# Reshaping a nanobody against a HicB-like antitoxin

The starting design is a nanobody that lays its CDR2 and CDR3 loops across a bacterial HicB-like antitoxin domain protein. Every structure and outcome here is computed, and none rests on a binding measurement.

Target sequence: MKIKAIIHSAEEGGYWAEVPALPGCITEGDSMDEIINNLEDAIKGWLEVANQSQKLDPLSKVVEIVI

Starting nanobody: QVQLVESGGGLVQAGDSLRLSCAASGRTISTYSMAWFRQAPGKEREFVAAILRSGRTTYYADSVRGRFTISKDNAKNTVNLRMNSLKSEDTAIYYCAAREGHHFYVNEQGLPDIYWGQGTQVTVSS

Here is the predicted structure of the unmutated complex.
Amino acid sequence: MKIKAIIHSAEEGGYWAEVPALPGCITEGDSMDEIINNLEDAIKGWLEVANQSQKLDPLSKVVEIVI
Amino acid sequence: QVQLVESGGGLVQAGDSLRLSCAASGRTISTYSMAWFRQAPGKEREFVAAILRSGRTTYYADSVRGRFTISKDNAKNTVNLRMNSLKSEDTAIYYCAAREGHHFYVNEQGLPDIYWGQGTQVTVSS
Repeated sequence: MKIKAIIHSAEEGGYWAEVPALPGCITEGDSMDEIINNLEDAIKGWLEVANQSQKLDPLSKVVEIVI
Repeated sequence: QVQLVESGGGLVQAGDSLRLSCAASGRTISTYSMAWFRQAPGKEREFVAAILRSGRTTYYADSVRGRFTISKDNAKNTVNLRMNSLKSEDTAIYYCAAREGHHFYVNEQGLPDIYWGQGTQVTVSS
């Protein structure tokens, strides 16, 4: 599975990035290689946070799906 | 370990400005991405603004964009939030947050790798 990120050139040099499917997933880097690596880390971290943040009612069930 | 202490909160009128400061100790913040969150009574803590490790990348919640400015002073080991054109909806406890590295997750609450301050109250009366 692939996810899209938007990489912006910063006005003062370097890059910053956002991930439209993951609101608030932001990172930066000084080179394309660095920002790609930082994006991978940021996406993983964002998803870990989201997995821990669910509100559940008592009648709901939680299952984990491997993709 | 980094410790964070917020200051500058208070009671102001709608339309006023305030400047919050977050003093860090224990570690320098030069390698940290920093953020402000806020929590109004009866609501969940919400993201306000972030400034990433470099000090060049800033990101704002839509509700504050254009009114608030985050800045990071590595020499003073502080992060600041300048709040202009305050509204009653801005009433909240404001928390400084720190994460080492180049990114911050604006959906974060209570993560073990986030250091949080104790908060400073901002009250905006109309």

Numbering is sequential along each chain, not by an antibody scheme. CDR2 sits against the target's Ile26–Glu28 strand and the nearby acidic residues Glu12 and Asp30. CDR3 hydrogen-bonds to the target's Gly24 and Thr27, then reaches a helix bearing Ala42, Gly45, Trp46 and Val49. Each round modifies the running best, initially this design, and only improvements are carried forward.

## 1. Thr57Phe

The binder's Thr57 touches target Trp16 and hydrogen-bonds to Glu28. What happens with phenylalanine in its place?

Predicted binding is unchanged. The ring meets target Ala10, Tyr15, Trp16 and Glu28, but the wider contact may only repay the lost hydrogen bond.

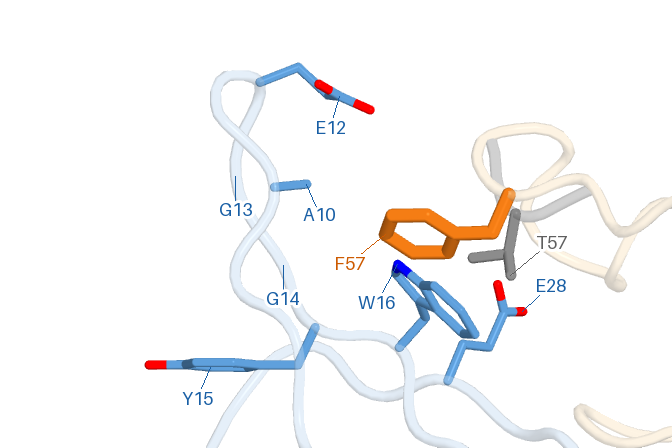
Thr57Phe near Trp16 and Glu28, with the old side chain gray, the new one orange and target residues blue. These views use one predicted model apiece and draw its polar contacts as dashes; the text counts only contacts that most of the models share.

## 2. Asn107Leu

The binder's Asn107 lies against target Trp46 and Val49. How does leucine, similar in size but nonpolar, compare?

The modelled interface holds steady. Leucine touches the same residues, suggesting that polarity matters little here.

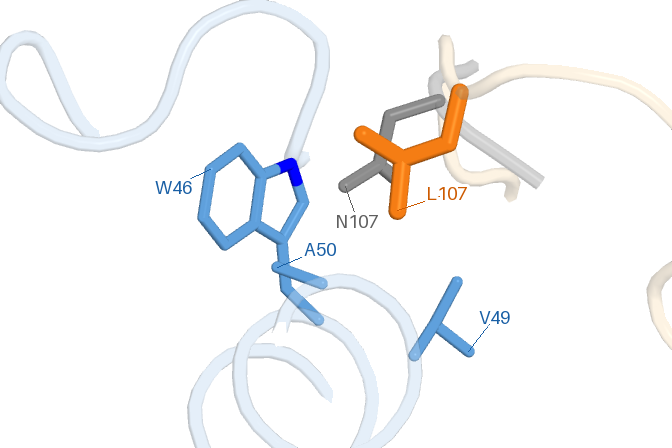
Asn107Leu beside target Trp46, Val49 and Ala50.

## 3. His102Ala

The binder's His102 rests on target Glu28 and bonds to Thr27 through its own backbone. What does trimming it to alanine do?

By the model, the design is about as likely to bind. The Glu28 contact goes, but the backbone bond survives and binder Arg53 gains a salt bridge to target Glu34. The histidine ring seems dispensable.

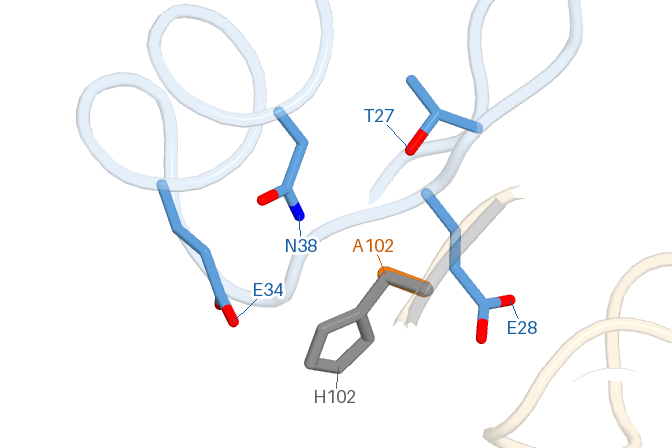
His102Ala with target Thr27, Glu28 and Glu34.

## 4. His102Leu/His103Trp

Both binder histidines hydrogen-bond to target Thr27, and His103 also touches target Ala42. What if they become leucine and tryptophan?

Expected affinity stays about the same. Both bonds disappear, the leucine meets target Asn38, and the tryptophan only grazes Ile26. Binder Tyr105 loses some helix contact while Pro112 gains some. The contacts do not explain why the losses cost so little.

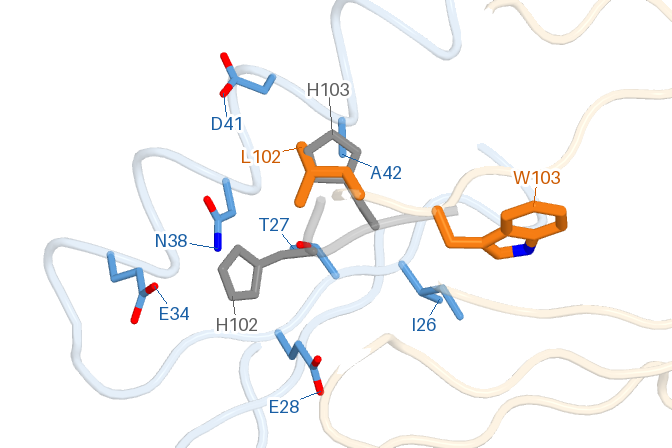
His102Leu/His103Trp near target Ile26, Thr27 and Asn38.

## 5. Leu111Val

The binder's Leu111 leans on target Val49. Does shortening it to valine matter?

Predicted binding is unchanged. Valine still reaches Val49, so either nonpolar side chain appears sufficient.

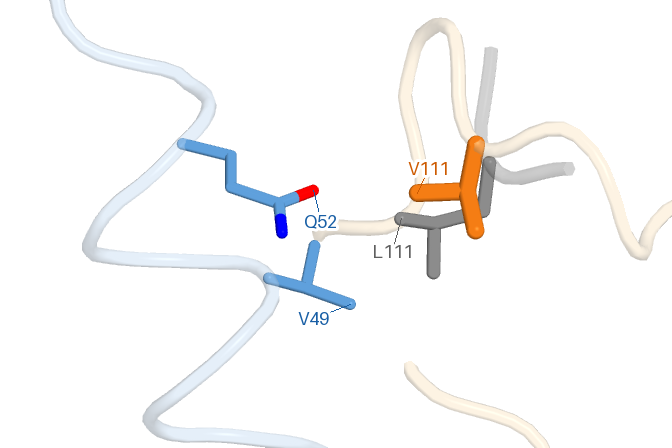
Leu111Val beside target Val49 and Gln52.

## 6. Leu52Tyr/Arg56Lys

Binder Leu52 covers target Ile26, Thr27 and Glu28, while binder Arg56 touches target Glu12 and forms a salt bridge with Asp30. How do tyrosine and lysine fare?

The modelled interface is no better or worse. Tyrosine keeps the Ile26 and Glu28 contacts, and lysine pairs with Glu12 instead. Backbone bonds from binder His102 and Val106 vanish, perhaps offset by a new bond from binder Tyr59 to target Gly24.

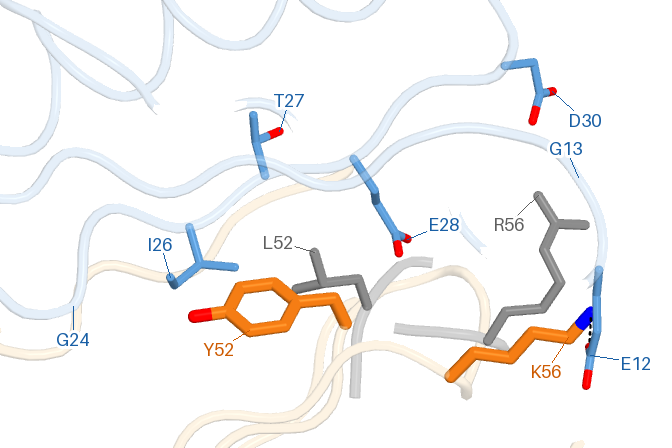
Leu52Tyr/Arg56Lys among target Glu12, Ile26, Glu28 and Asp30.

## 7. Val106Ile/Glu108Phe

Binder Val106 touches target Gly24 and pairs with it backbone to backbone, while binder Glu108 sits against target Val49. What follows from isoleucine and phenylalanine here?

The pair is predicted to boost binding greatly, and this design becomes the running best. Isoleucine keeps the backbone bond and also reaches target Ile26, while phenylalanine spreads over Trp46, Val49 and Ala50. An aromatic ring probably suits this nonpolar patch better than a carboxylate, which is costly to withdraw from water, but neither replacement can be credited alone.

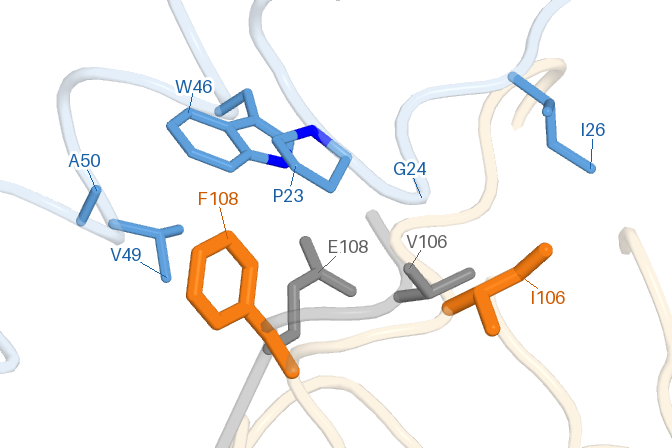
Val106Ile/Glu108Phe with target Gly24, Ile26, Trp46 and Val49.

## 8. Ser54Lys

The binder's Ser54 hydrogen-bonds to target Glu28 through both backbone and hydroxyl. What does lysine do in this acidic neighborhood?

It is expected to reduce affinity. Salt bridges form with target Asp30 and Glu34, but the hydroxyl bond is gone, as is binder His103's bond to target Thr27. Surface charges are already well solvated, so pairing them may not repay those losses.

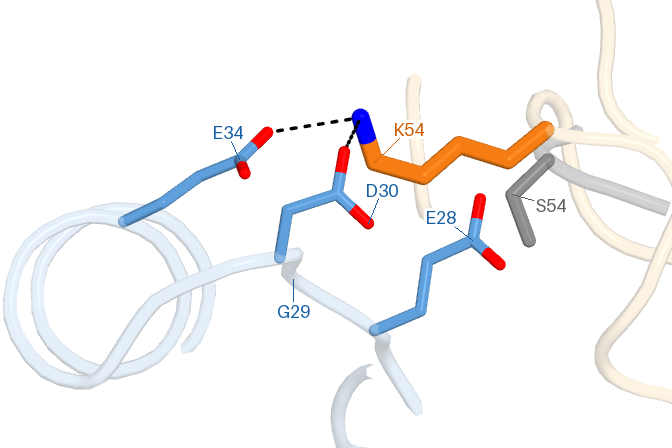
Ser54Lys near target Glu28, Asp30 and Glu34.

## 9. Arg56Asn

In the running best, binder Arg56 touches target Glu12, bonds to the Gly13 backbone and pairs with Asp30. How does asparagine compare?

The modelled interface deteriorates. Of those contacts only Glu12 remains, presumably because asparagine lacks both the reach and the charge.

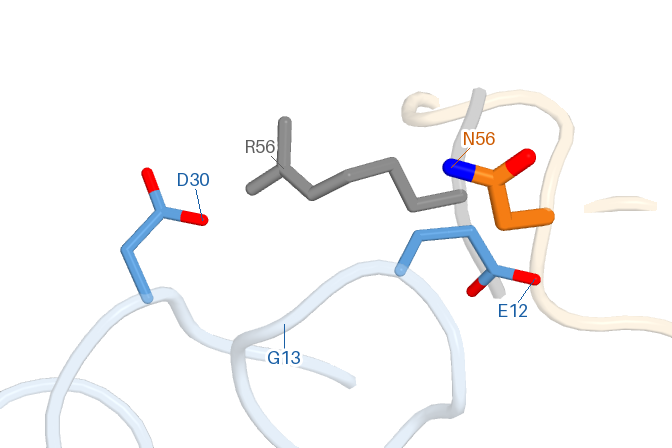
Arg56Asn with target Glu12, Gly13 and Asp30.

## 10. His103Phe/Pro112Ala

Binder His103 now hydrogen-bonds to target Thr27 and Asp41 and touches Asn38 and Ala42, whereas binder Pro112 has no lasting target contact. What if they become phenylalanine and alanine?

Predicted binding is reduced. Phenylalanine cannot make histidine's side-chain bonds and merely brushes target Ile26. That is a plausible cause, though the alanine, also out of contact, may loosen the loop.

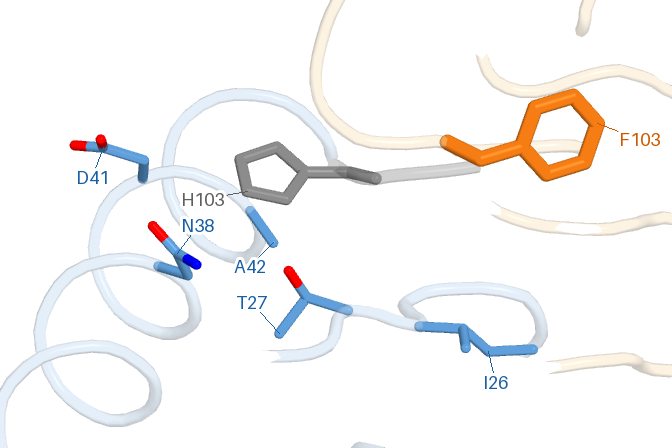
His103Phe near target Ile26, Thr27 and Asp41.

## 11. Leu52Ile/Tyr105Ser

Binder Leu52 spans the target's Ile26–Glu28 strand. Binder Tyr105 lies over target Cys25, Ala42, Gly45 and Trp46, bonding to the Ala42 backbone. What comes of isoleucine and serine, respectively?

The design is far less likely to bind, by the model. Isoleucine retains only target Glu28, and serine only Trp46, to which it hydrogen-bonds. Thinner packing at both sites probably contributes.

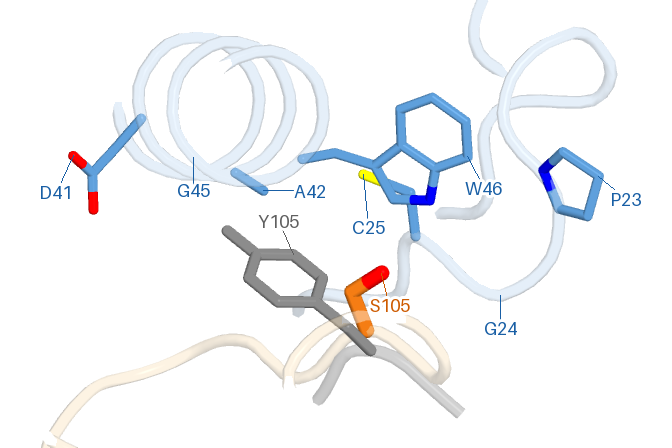
Tyr105Ser beside target Cys25, Ala42, Gly45 and Trp46.

## 12. His103Leu/Ile114Gly

Binder His103 links target Thr27 and Asp41, while binder Ile114 makes no consistent contact with the target. How do leucine and glycine fare?

Together they are predicted to diminish binding. Leucine touches target Asp41 and Ala42 without hydrogen bonding. The missing bonds may be responsible, or glycine may make CDR3 too flexible.

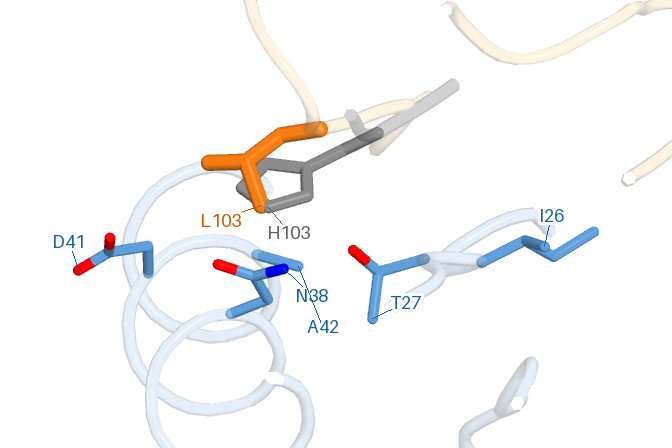
His103Leu with target Thr27, Asp41 and Ala42.

## 13. Ser54Arg

What if binder Ser54, with its hydroxyl bonded to target Glu28, becomes arginine?

The modelled interface deteriorates, despite salt bridges to target Glu28, Asp30 and Glu34. As with lysine, the backbone bond stays and the hydroxyl bond goes. Both results suggest that a small, well-placed donor serves this position better than a long, charged one.

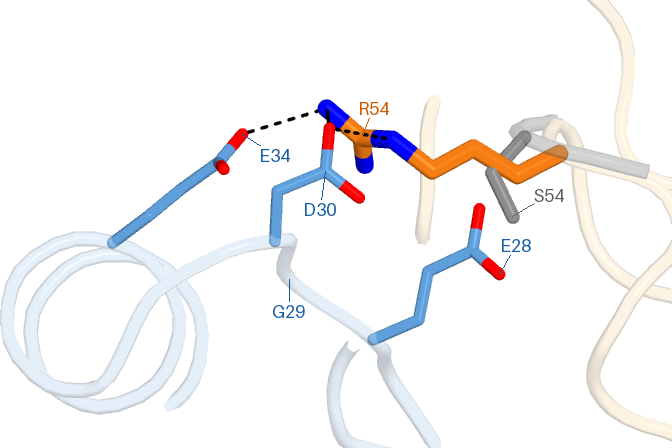
Ser54Arg among target Glu28, Asp30 and Glu34.

## 14. Tyr105Gly

The binder's Tyr105 covers the target helix at Ala42, Gly45 and Trp46. What happens when glycine removes the side chain altogether?

This is expected to reduce affinity. Glycine only skims target Gly24, and binder His102 and His103 lose hydrogen bonds to the target strand. The ring probably both fills the space over Gly45 and steadies its own loop.

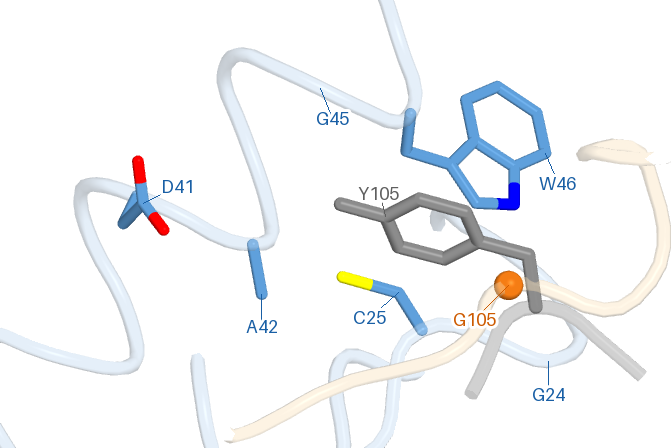
Tyr105Gly near target Gly24, Ala42, Gly45 and Trp46.

## 15. His103Thr

Binder His103 bonds to target Thr27 and Asp41 and also meets Asn38 and Ala42. How does threonine do there?

The modelled interface improves, and the replacement joins the running best. Threonine keeps the Thr27 bond and the Ala42 contact while giving up Asn38 and Asp41. A compact polar group may simply fit better. Tryptophan, phenylalanine and leucine all lose the Thr27 bond and bring no gain, though each comes with a second replacement.

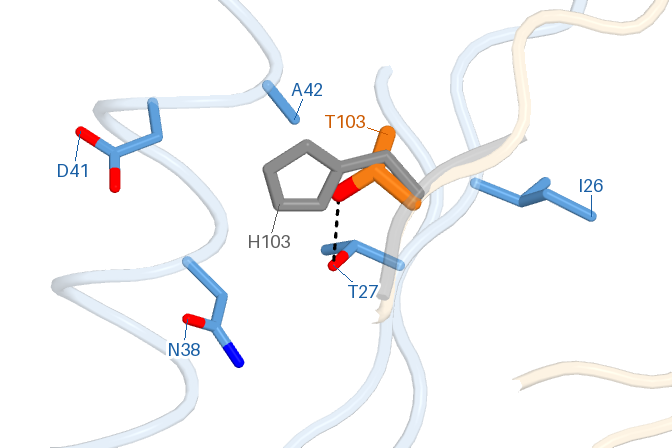
His103Thr beside target Thr27, Asp41 and Ala42.

## 16. Ile106Ser/Leu111Lys

Binder Ile106 nestles against target Gly24 and Ile26, and binder Leu111 against target Val49. What do serine and lysine make of these sites?

Predicted binding is sharply reduced. Serine keeps the Gly24 backbone bond and adds a bond to the backbone of target Pro23, but loses isoleucine's packing. Lysine still touches Val49, while binder Tyr105 loses its bond to target Ala42. The new polar contacts apparently cannot compensate, though each replacement's share is unknown.

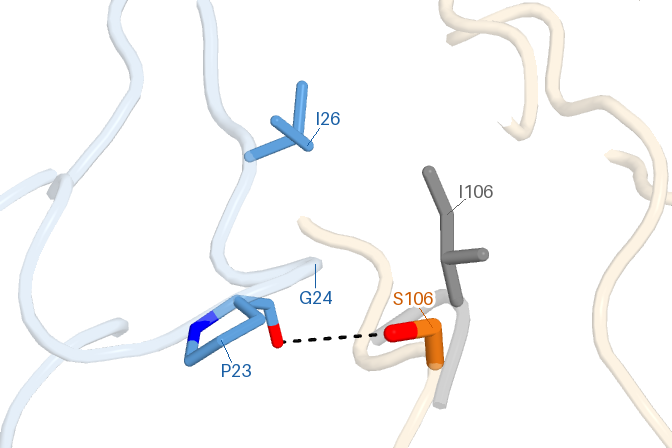
Ile106Ser with target Pro23, Gly24 and Ile26.

## 17. Thr57Ala/Phe108Tyr

Binder Thr57 touches target Trp16 and bonds to Glu28, while binder Phe108 covers target Trp46, Val49 and Ala50. What if they become alanine and tyrosine?

The pair is predicted to diminish binding greatly. Alanine keeps Trp16 but loses Glu28, which now pairs with binder Arg56, and tyrosine retains phenylalanine's contacts. The contacts do not readily explain so large a drop, since round 1 loses the same Glu28 bond harmlessly. Perhaps alanine lacks compensating bulk, or the tyrosine hydroxyl sits poorly on the nonpolar patch.

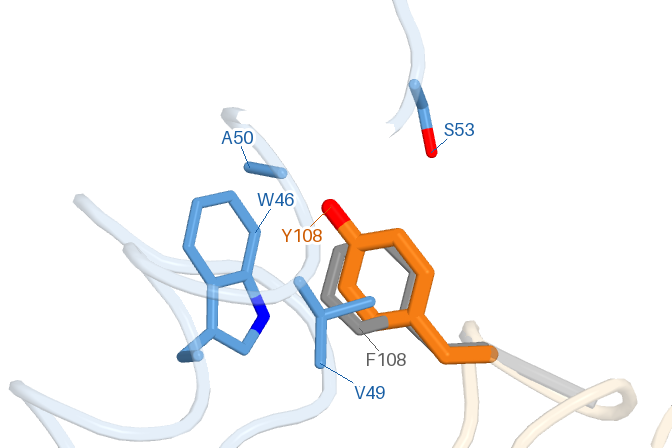
Phe108Tyr against target Trp46, Val49 and Ala50.

## 18. Phe104Tyr

The binder's Phe104 shares a backbone hydrogen bond with target Ile26. What does tyrosine's extra hydroxyl change?

It is expected to enhance affinity, and is carried into the running best. The backbone bond persists, and neighboring binder Tyr105 gains a bond to the backbone of target Trp46. The new hydroxyl shows no target contact itself, so the effect may be indirect, through the seating of the loop.

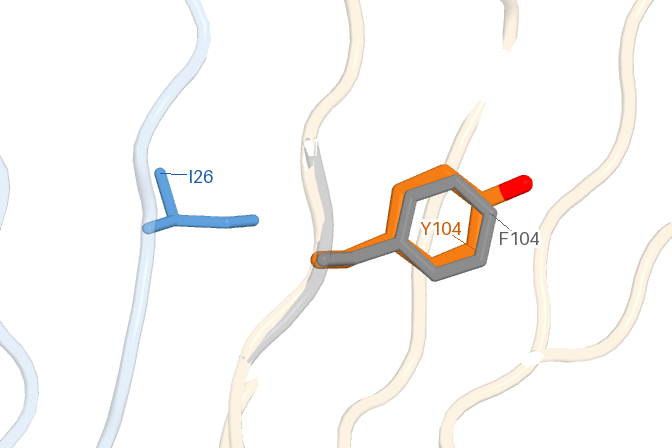
Phe104Tyr beside target Ile26.

## 19. Leu52Trp/Phe108Thr

Binder Leu52 lies along target Ile26, Thr27 and Glu28, and binder Phe108 on target Trp46, Val49 and Ala50. How do tryptophan and threonine fare?

The modelled interface deteriorates severely. Tryptophan keeps the strand contacts and bonds to the Ile26 backbone, but threonine has no lasting hold on the target. Binder Thr57 and Tyr59 also leave target Trp16. Uncovering the helix and crowding CDR2 may both contribute.

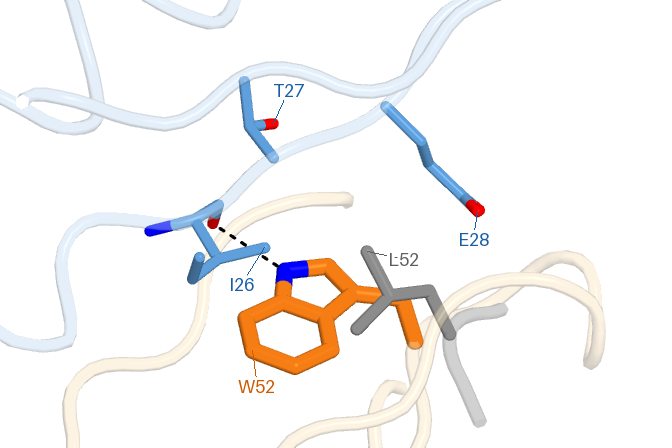
Leu52Trp along target Ile26, Thr27 and Glu28.

## The resulting design

The overall best carries His103Thr/Phe104Tyr/Val106Ile/Glu108Phe. By the model, it is far more likely to bind than the starting nanobody, and its interface is predicted with confidence.

Final sequence: QVQLVESGGGLVQAGDSLRLSCAASGRTISTYSMAWFRQAPGKEREFVAAILRSGRTTYYADSVRGRFTISKDNAKNTVNLRMNSLKSEDTAIYYCAAREGHTYYINFQGLPDIYWGQGTQVTVSS

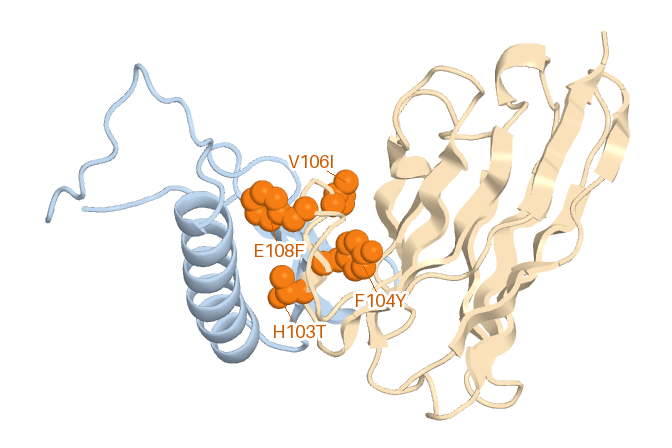
The whole final complex, with the target pale blue, the binder pale orange and side chains that differ from the start as orange spheres.

What does this target want from a binder? In CDR3, the predictions favor nonpolar coverage: Tyr105 and Phe108 over the target helix around Trp46, and Ile106 against target Gly24 and Ile26. They also favor a compact Thr103 bonded to target Thr27, and tyrosine at 104, with the backbones of binder positions 104 and 106 paired to the target's.

In CDR2, the predictions support keeping Leu52 on the target strand, the small hydroxyl-bearing Ser54 and Thr57 at target Glu28, and a long, positive side chain at 56. Binder positions 102 and 107 appear tolerant, and 111 accepts a smaller nonpolar residue.

They argue against long, positive side chains at 54, a short, neutral one at 56, and removing the ring at 105. Less certainly, since the evidence comes from paired replacements, they disfavor polar residues at 106, 108 and 111, and phenylalanine or leucine at 103. Extra salt bridges or hydrogen bonds do not by themselves improve predicted binding when they cost a close fit.